# An antibody Fv against a Deinococcus SPOR domain-containing protein

The starting design is an antibody Fv whose two chains meet neighbouring parts of a SPOR domain-containing protein from Deinococcus. All structures and binding effects here are predicted from modelled interfaces, not measured.

Target sequence, possibly a single domain: MAKFIKLEDGSYVNAAAIHRIHLEKHTDPKFWKLNAQLSKPEGGAEWAYLAGEFGSLKEAEEAVRKLGK

Starting design: VH: DVQLQESGPGLVKPSQSLSLTCTVTGYSGLTSFYWNWIRQFPGNELEWMGYITYSGSTLYNPSLKSRISITRDTSKNQFFLQLNPVTTEDTATYYCARQDGLQGYADYWGQGTLVTVSA VL: DIKMTQSPSLMSASPGEKVTMTCSASSSVQFVYWYQQKPRSSPKPWIYLTSNLASGVPARFSGSGSGTSYSLTISSMEAEDAATYYCQQDKGNIWTFGAGTKLEIK

A model of the two together, with the target as the first chain:
Amino acid sequence: MAKFIKLEDGSYVNAAAIHRIHLEKHTDPKFWKLNAQLSKPEGGAEWAYLAGEFGSLKEAEEAVRKLGK
Amino acid sequence: DVQLQESGPGLVKPSQSLSLTCTVTGYSGLTSFYWNWIRQFPGNELEWMGYITYSGSTLYNPSLKSRISITRDTSKNQFFLQLNPVTTEDTATYYCARQDGLQGYADYWGQGTLVTVSA
Amino acid sequence: DIKMTQSPSLMSASPGEKVTMTCSASSSVQFVYWYQQKPRSSPKPWIYLTSNLASGVPARFSGSGSGTSYSLTISSMEAEDAATYYCQQDKGNIWTFGAGTKLEIK
């Protein structure tokens, strides 16, 4: 069954289109975002933020782990 | 067990400000979820009002943009709704609701609080 | 804004009957969500991402659809299923709800 992941812009992407995820740290306040490298339908790749903000690195890492399930 | 509870005045006069508090228990901080306000009118119609994230980013229903403010206090596990000015058309039951930040729906809702806008 | 139109606004069904209600979007959406609400209670998540049952939802419920046309089906009506059901969409992070379908037991 295809697993779909919500992007920050409110659209959805098939998890199979995600090549890798960068955990991006932000300050003031401190939080993490997940930036995903995606395959485009017409070819090529682009980066897009997944939905969500994570208050700790541990929470961000757990979110990534859940996506790979 | 996560619980959300709305609080605030049940009666507000037209042209004044509506202010509500949502208190979140059973979860430490506001760190990984989006926190929503949703209202239900006397005819049972639901309207999403907006959300706030941990970083303080907000998104509002365009129909309310000039009148709505959502804020939060992470140290108290609270977030707040301000709607100003109000009219009798703002009479509704107001819910606060939790959204998993990775999802597009509200998984936990408060019990709701009726706010009546009347002279 | 995407308008969600639910049909019918009111329906009834006898125990054991198959129930189908619909939710139509004014333009294409990717997923629809359903909530169940009983009197004097807040809405409860019921179906998410069009077809997945929320925790505790009986297997007699199902959801389907794509594009602009979505449905919730109860394969065999039970008395406890009497409630109002709302659909919701989240395209562009802006949520809109249908007006609800009130389902009564005969």

Numbering is sequential along each chain, and binder residues carry the label VH or VL. VH lies along the target loop from G52 to G55 and reaches the helix at E59. VL gathers around target Y12 and K6, on the strands. Each trial edits the parent, the best design so far.

## CDR-H1, CDR-H3 and the light-chain loops

Q: In trial 1, do VH T31->I, VH G104->E and VL Q30->Y weaken the interaction?

A: Yes, predicted binding is far weaker. VH I31 loses threonine's backbone hydrogen bond and packing with target G55. VL Y30 packs against target S11 and Y12 but drops a hydrogen bond to the Y12 backbone. A new salt bridge from VH E104 to target K6 apparently cannot compensate.

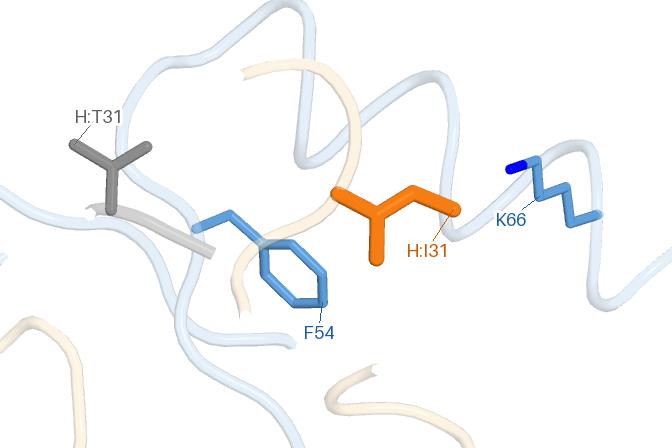
VH T31->I near target F54 and K66, with the old binder overlaid on the new pose, the old side chain gray, the new one orange and target residues blue. In every panel, a dashed line is a polar contact in that particular model; only those that persist from model to model count as bonds in the text.

Q: True or false: in trial 2, VH G101->T strengthens binding.

A: False; predicted binding is essentially unchanged. This CDR-H3 position trades a backbone hydrogen bond with target G52 for packing on A51 and G52. Next door, VH L102 shifts from target F54 to I5 and K6. Gains and losses may cancel, and the parent stays.

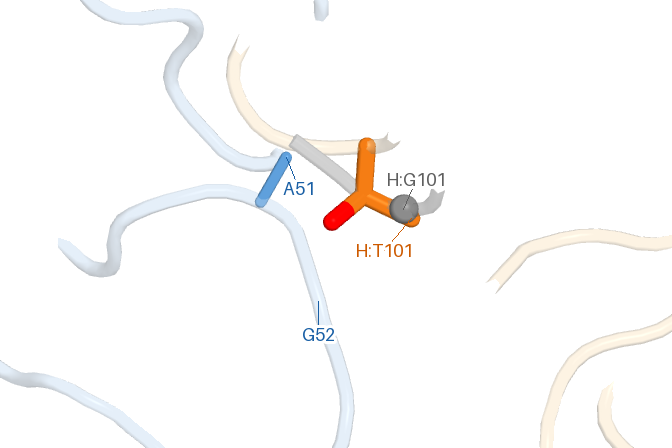
VH G101->T beside target A51 and G52.

Q: What's the verdict on trial 3, with VH Y27->W, VL Y33->F and VL G92->E?

A: Neutral in the model, so none is kept. VH 27 only grazes target E59 before and after, as VL 92 does D9 and G10. VL F33 lacks the hydroxyl that bonded to target Y12, a loss that is either cheap or offset elsewhere.

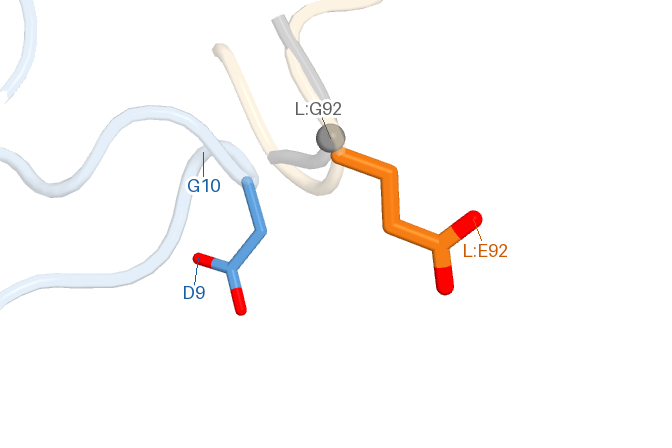
VL G92->E beside target D9 and G10.

Q: In trial 4, do VH T31->S, VH S32->G and VH L102->F weaken the interaction?

A: No, it is predicted to tighten, and this becomes the parent. Where leucine touched target F54, VH F102 nestles among I5, L34, L50, A63 and L67, a hydrophobic pocket suited to an aromatic ring, and bonds backbone to backbone with K6. VH S31 hydrogen-bonds to target E59 and the G55 backbone. VH G32 gives up target F54 and E59 for a backbone bond with E53. The three edits share the credit.

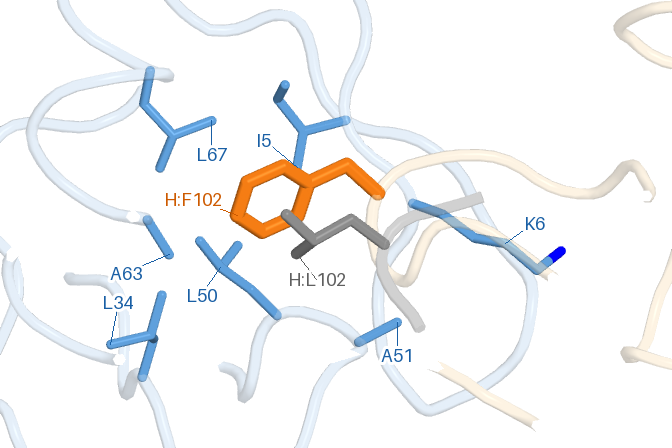
VH L102->F among target I5, K6, L34, L50, A51, A63 and L67.

## Target K6, Y12 and the hydrophobic pocket

Q: True or false: in trial 5, VL Q30->P, VL D90->N and VL N93->Q strengthen binding.

A: False; modelled binding gets weaker. In CDR-L3, VL N90 hydrogen-bonds to target K6 and Y12 but lacks the charge for aspartate's salt bridge. VL Q93 keeps the bond to the target E8 backbone and loses the one to K6. VL P30 still packs on target Y12. A looser hold on the lysine is a plausible cause.

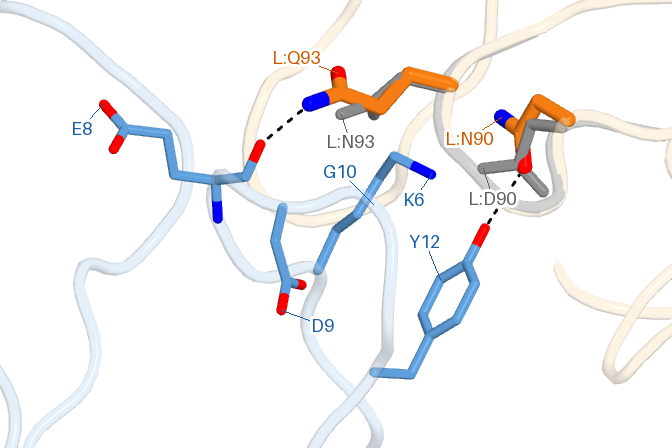
VL N93->Q and VL D90->N near target K6, E8, D9, G10 and Y12.

Q: What's the verdict on trial 6, with VH S55->R, VL Y33->S and VL D90->Q?

A: Unfavourable, with weaker predicted binding. VH R55 replaces serine's side-chain hydrogen bond to target E53 with a salt bridge. However, VL S33 no longer reaches target Y12, and VL Q90 bonds to Y12 but loses K6. The light-chain losses may outweigh the new charge pair.

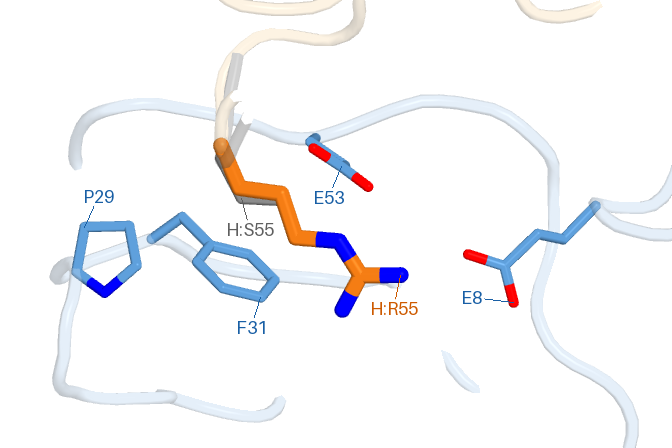
VH S55->R near target E8, P29, F31 and E53.

Q: In trial 7, do VH T53->E, VH F102->L and VL G92->L weaken the interaction?

A: Yes, the model has it weakening. VH E53 puts a negative charge beside target E53, where threonine offered a hydrogen bond. VH L102 stays in the pocket but misses target L34 and A63. VL L92 remains peripheral, so repulsion and poorer filling are the likelier causes.

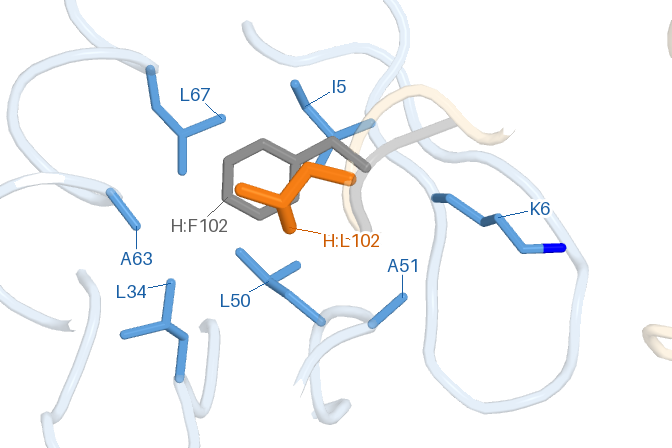
VH F102->L among target I5, K6, L34, L50, A51, A63 and L67.

Q: True or false: in trial 8, VH S55->A, VH Q99->L and VH F102->I strengthen binding.

A: False; computed binding gets weaker. VH I102 packs only on target I5 and L67 and loses the backbone bond with K6, suggesting that the pocket needs shape as well as hydrophobicity. VH A55 has no hydroxyl for target E53. VH 99 only brushes target K6 either way.

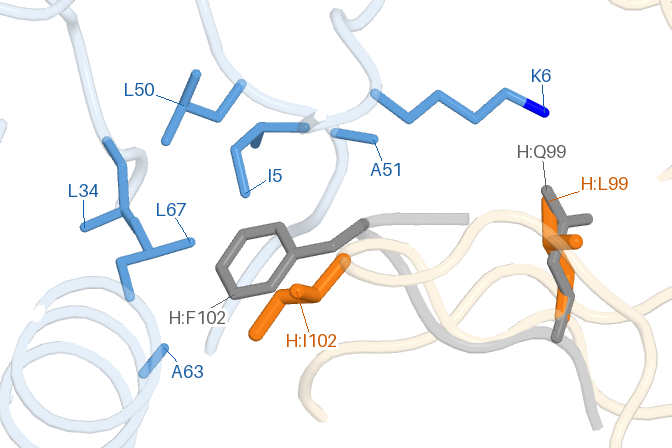
VH F102->I and VH Q99->L near target I5, K6, L34, L50, A51, A63 and L67.

## The target's G52 to G55 loop and the CDR-L3 edge

Q: What's the verdict on trial 9, with VH S31->L, VH Y54->K and VH G104->N?

A: Unfavourable, with far weaker predicted binding. VH L31 abandons serine's hydrogen bonds to target G55 and E59 and leans on K66. VH K54 retains target G55 but loses the ring's packing on F31 and E53. VH N104 trades a backbone bond to target Y12 for contact with K6. Any of these could contribute.

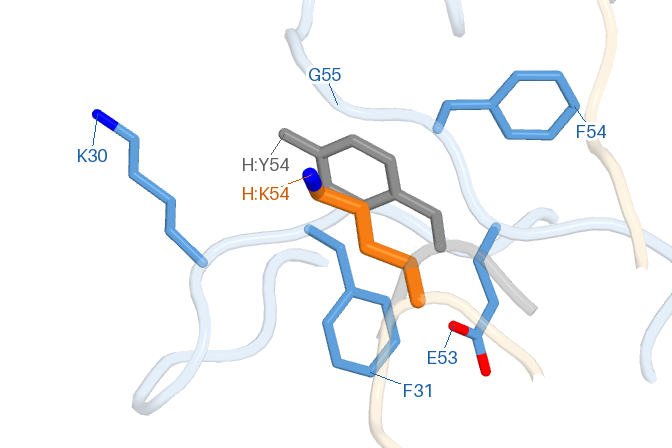
VH Y54->K near target K30, F31, E53, F54 and G55.

Q: In trial 10, does VH Y54->W weaken the interaction?

A: Yes, it weakens the modelled interaction. Both rings pack on target F31, E53 and G55, so the contacts leave the drop unexplained. Still, this lone edit shows a predicted preference for tyrosine over tryptophan at this CDR-H2 position.

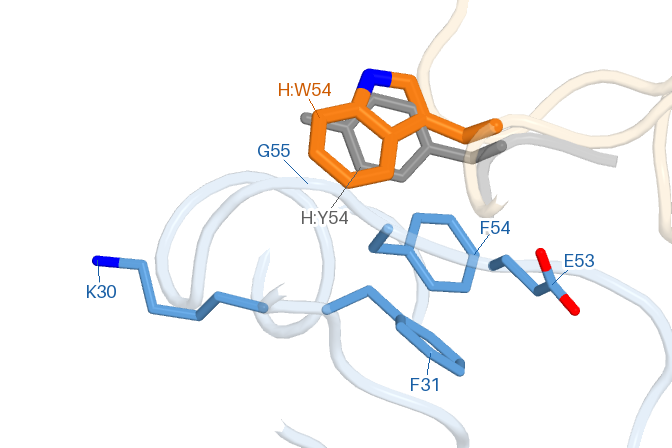
VH Y54->W near target K30, F31, E53, F54 and G55.

Q: True or false: in trial 11, VL G92->R strengthens binding.

A: False; predicted binding is essentially unchanged, and the parent stays. Arginine could in principle pair with target D9, but like glycine it only skims D9 and G10.

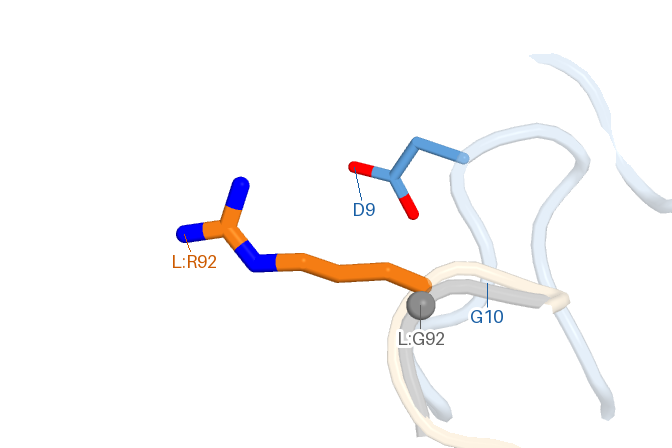
VL G92->R beside target D9 and G10.

Q: What's the verdict on trial 12, with VH S31->R, VH F33->L and VL D90->Y?

A: Unfavourable, with much weaker computed binding. VH R31 rests on target E59 without serine's hydrogen bonds. VL Y90 packs on target K6 but forfeits the salt bridge and the bond to Y12. VH 33 hardly meets target E53 in either form, so the polar losses look more important.

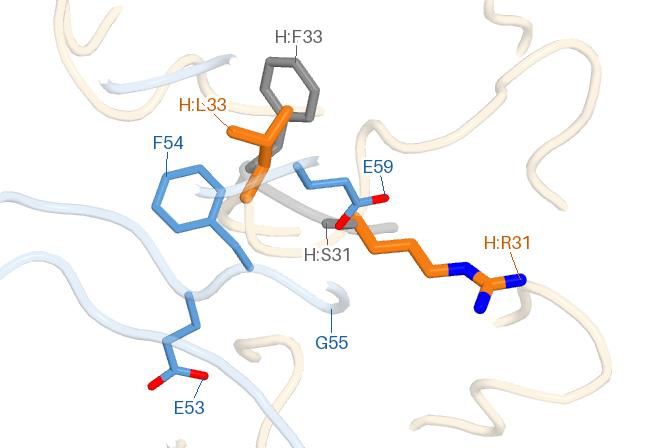
VH S31->R and VH F33->L near target E53, F54, G55 and E59.

Q: In trial 13, do VH S31->Q, VH Y34->F and VH S55->L weaken the interaction?

A: Yes, sharply, according to the model. Each edit removes a hydroxyl and its hydrogen bonding: VH 31 to target G55 and E59, VH 34 to the G52 backbone, and VH 55 to E53. Packing by VH Q31 on target G55 and E59, and by VH L55 on P29, F31 and E53, seems a poor substitute.

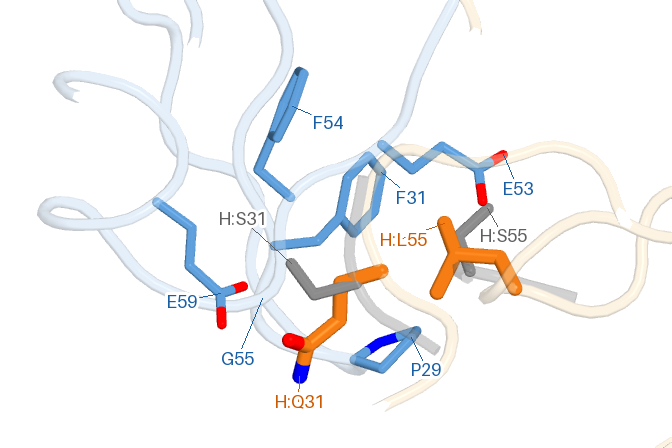
VH S55->L and VH S31->Q near target P29, F31, E53, F54, G55 and E59.

## CDR-H3 and the surrounding loops

Q: True or false: in trial 14, VH G101->T strengthens binding.

A: True, predicted binding improves, and this becomes the parent. Like glycine, threonine only grazes target K6, A51 and G52, adding a faint touch on F54, so contacts do not explain the gain. The same edit is neutral in trial 2. Perhaps threonine steadies the loop in a way that helps only after the trial 4 edits.

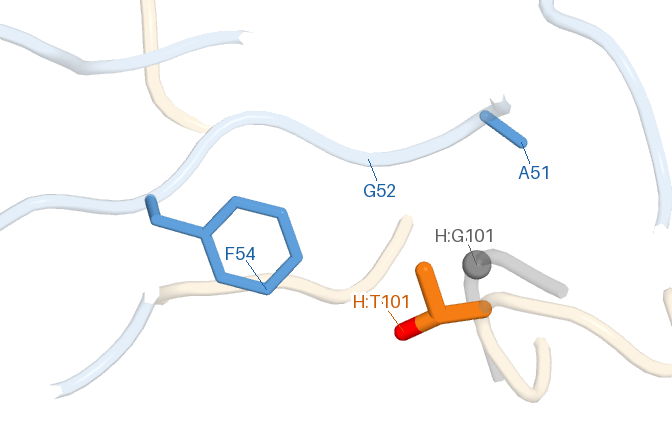
VH G101->T beside target A51, G52 and F54.

Q: What's the verdict on trial 15, with VL G92->R on this parent?

A: Neutral. Predicted binding is unchanged, and glycine stays. Arginine again makes only glancing contact with target D9 and G10, probably too little for its charge to matter.

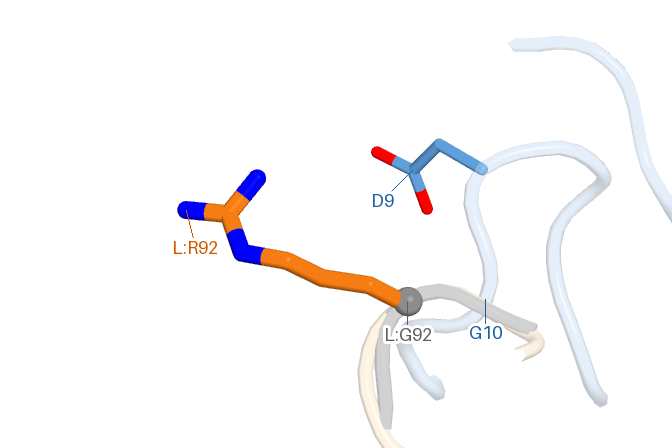
VL G92->R next to target D9 and G10.

Q: In trial 16, do VH S31->R, VH T53->M and VH F102->N weaken the interaction?

A: Yes, predicted binding falls steeply. Small, polar VH N102 loses the pocket packing and the backbone bond with target K6. VH M53 touches target E53 without threonine's hydrogen bond. VH R31 replaces serine's bonds with a salt bridge to target E59, which apparently cannot make up the losses.

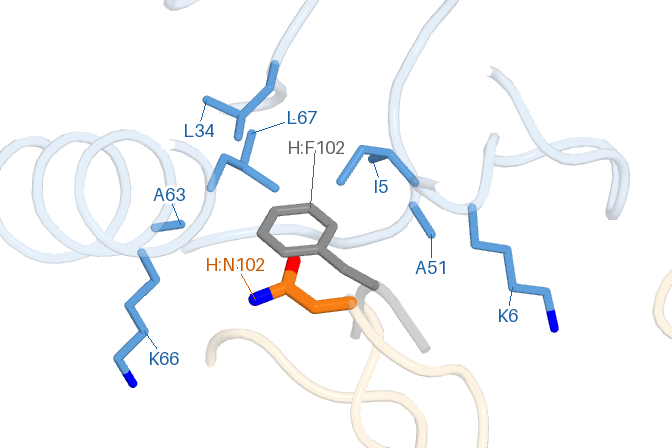
VH F102->N among target I5, K6, L34, A51, A63, K66 and L67.

## The whole interface

The best design comes from trial 14 and carries VH T31->S, S32->G, G101->T and L102->F. Its interface is confidently modelled, and its predicted binding is far better than the start's.

Final design: VH: DVQLQESGPGLVKPSQSLSLTCTVTGYSGLSGFYWNWIRQFPGNELEWMGYITYSGSTLYNPSLKSRISITRDTSKNQFFLQLNPVTTEDTATYYCARQDTFQGYADYWGQGTLVTVSA VL: DIKMTQSPSLMSASPGEKVTMTCSASSSVQFVYWYQQKPRSSPKPWIYLTSNLASGVPARFSGSGSGTSYSLTISSMEAEDAATYYCQQDKGNIWTFGAGTKLEIK

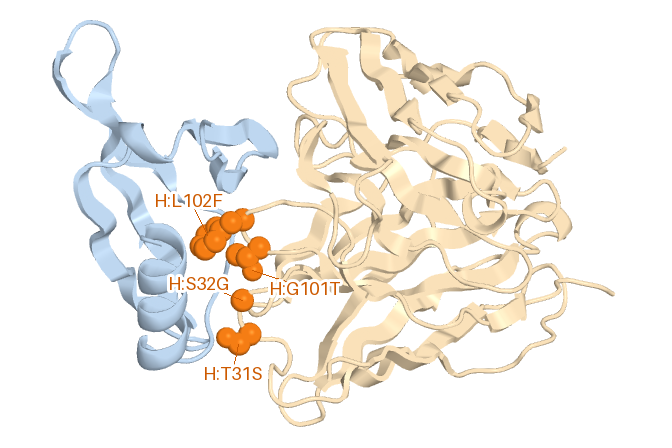
The final complex, with the target pale blue, the binder pale orange and side chains that differ from the start as orange spheres.

What does this target want? Most edits come in groups, so most single-position preferences are inferences. The predictions favour phenylalanine at VH 102 for the pocket of target I5, L34, L50, A63 and L67, with threonine beside it at VH 101. Along the target's G52 to G55 loop, they favour small hydroxyl-bearing residues at VH 31, 53 and 55, glycine at VH 32, and tyrosine at VH 34 and 54. On the light chain, they favour aspartate at VL 90 and asparagine at VL 93 to hold target K6, while VL Q30, F31, Y33 and L49 surround target Y12.

The predictions argue against larger side chains at VH 31, smaller or polar ones at VH 102, tryptophan at VH 54, negative charge facing target E53, and losing the charge at VL 90. Replacing glycine at VH 104 appears only in much poorer designs, and edits at VL 92 bring no predicted gain.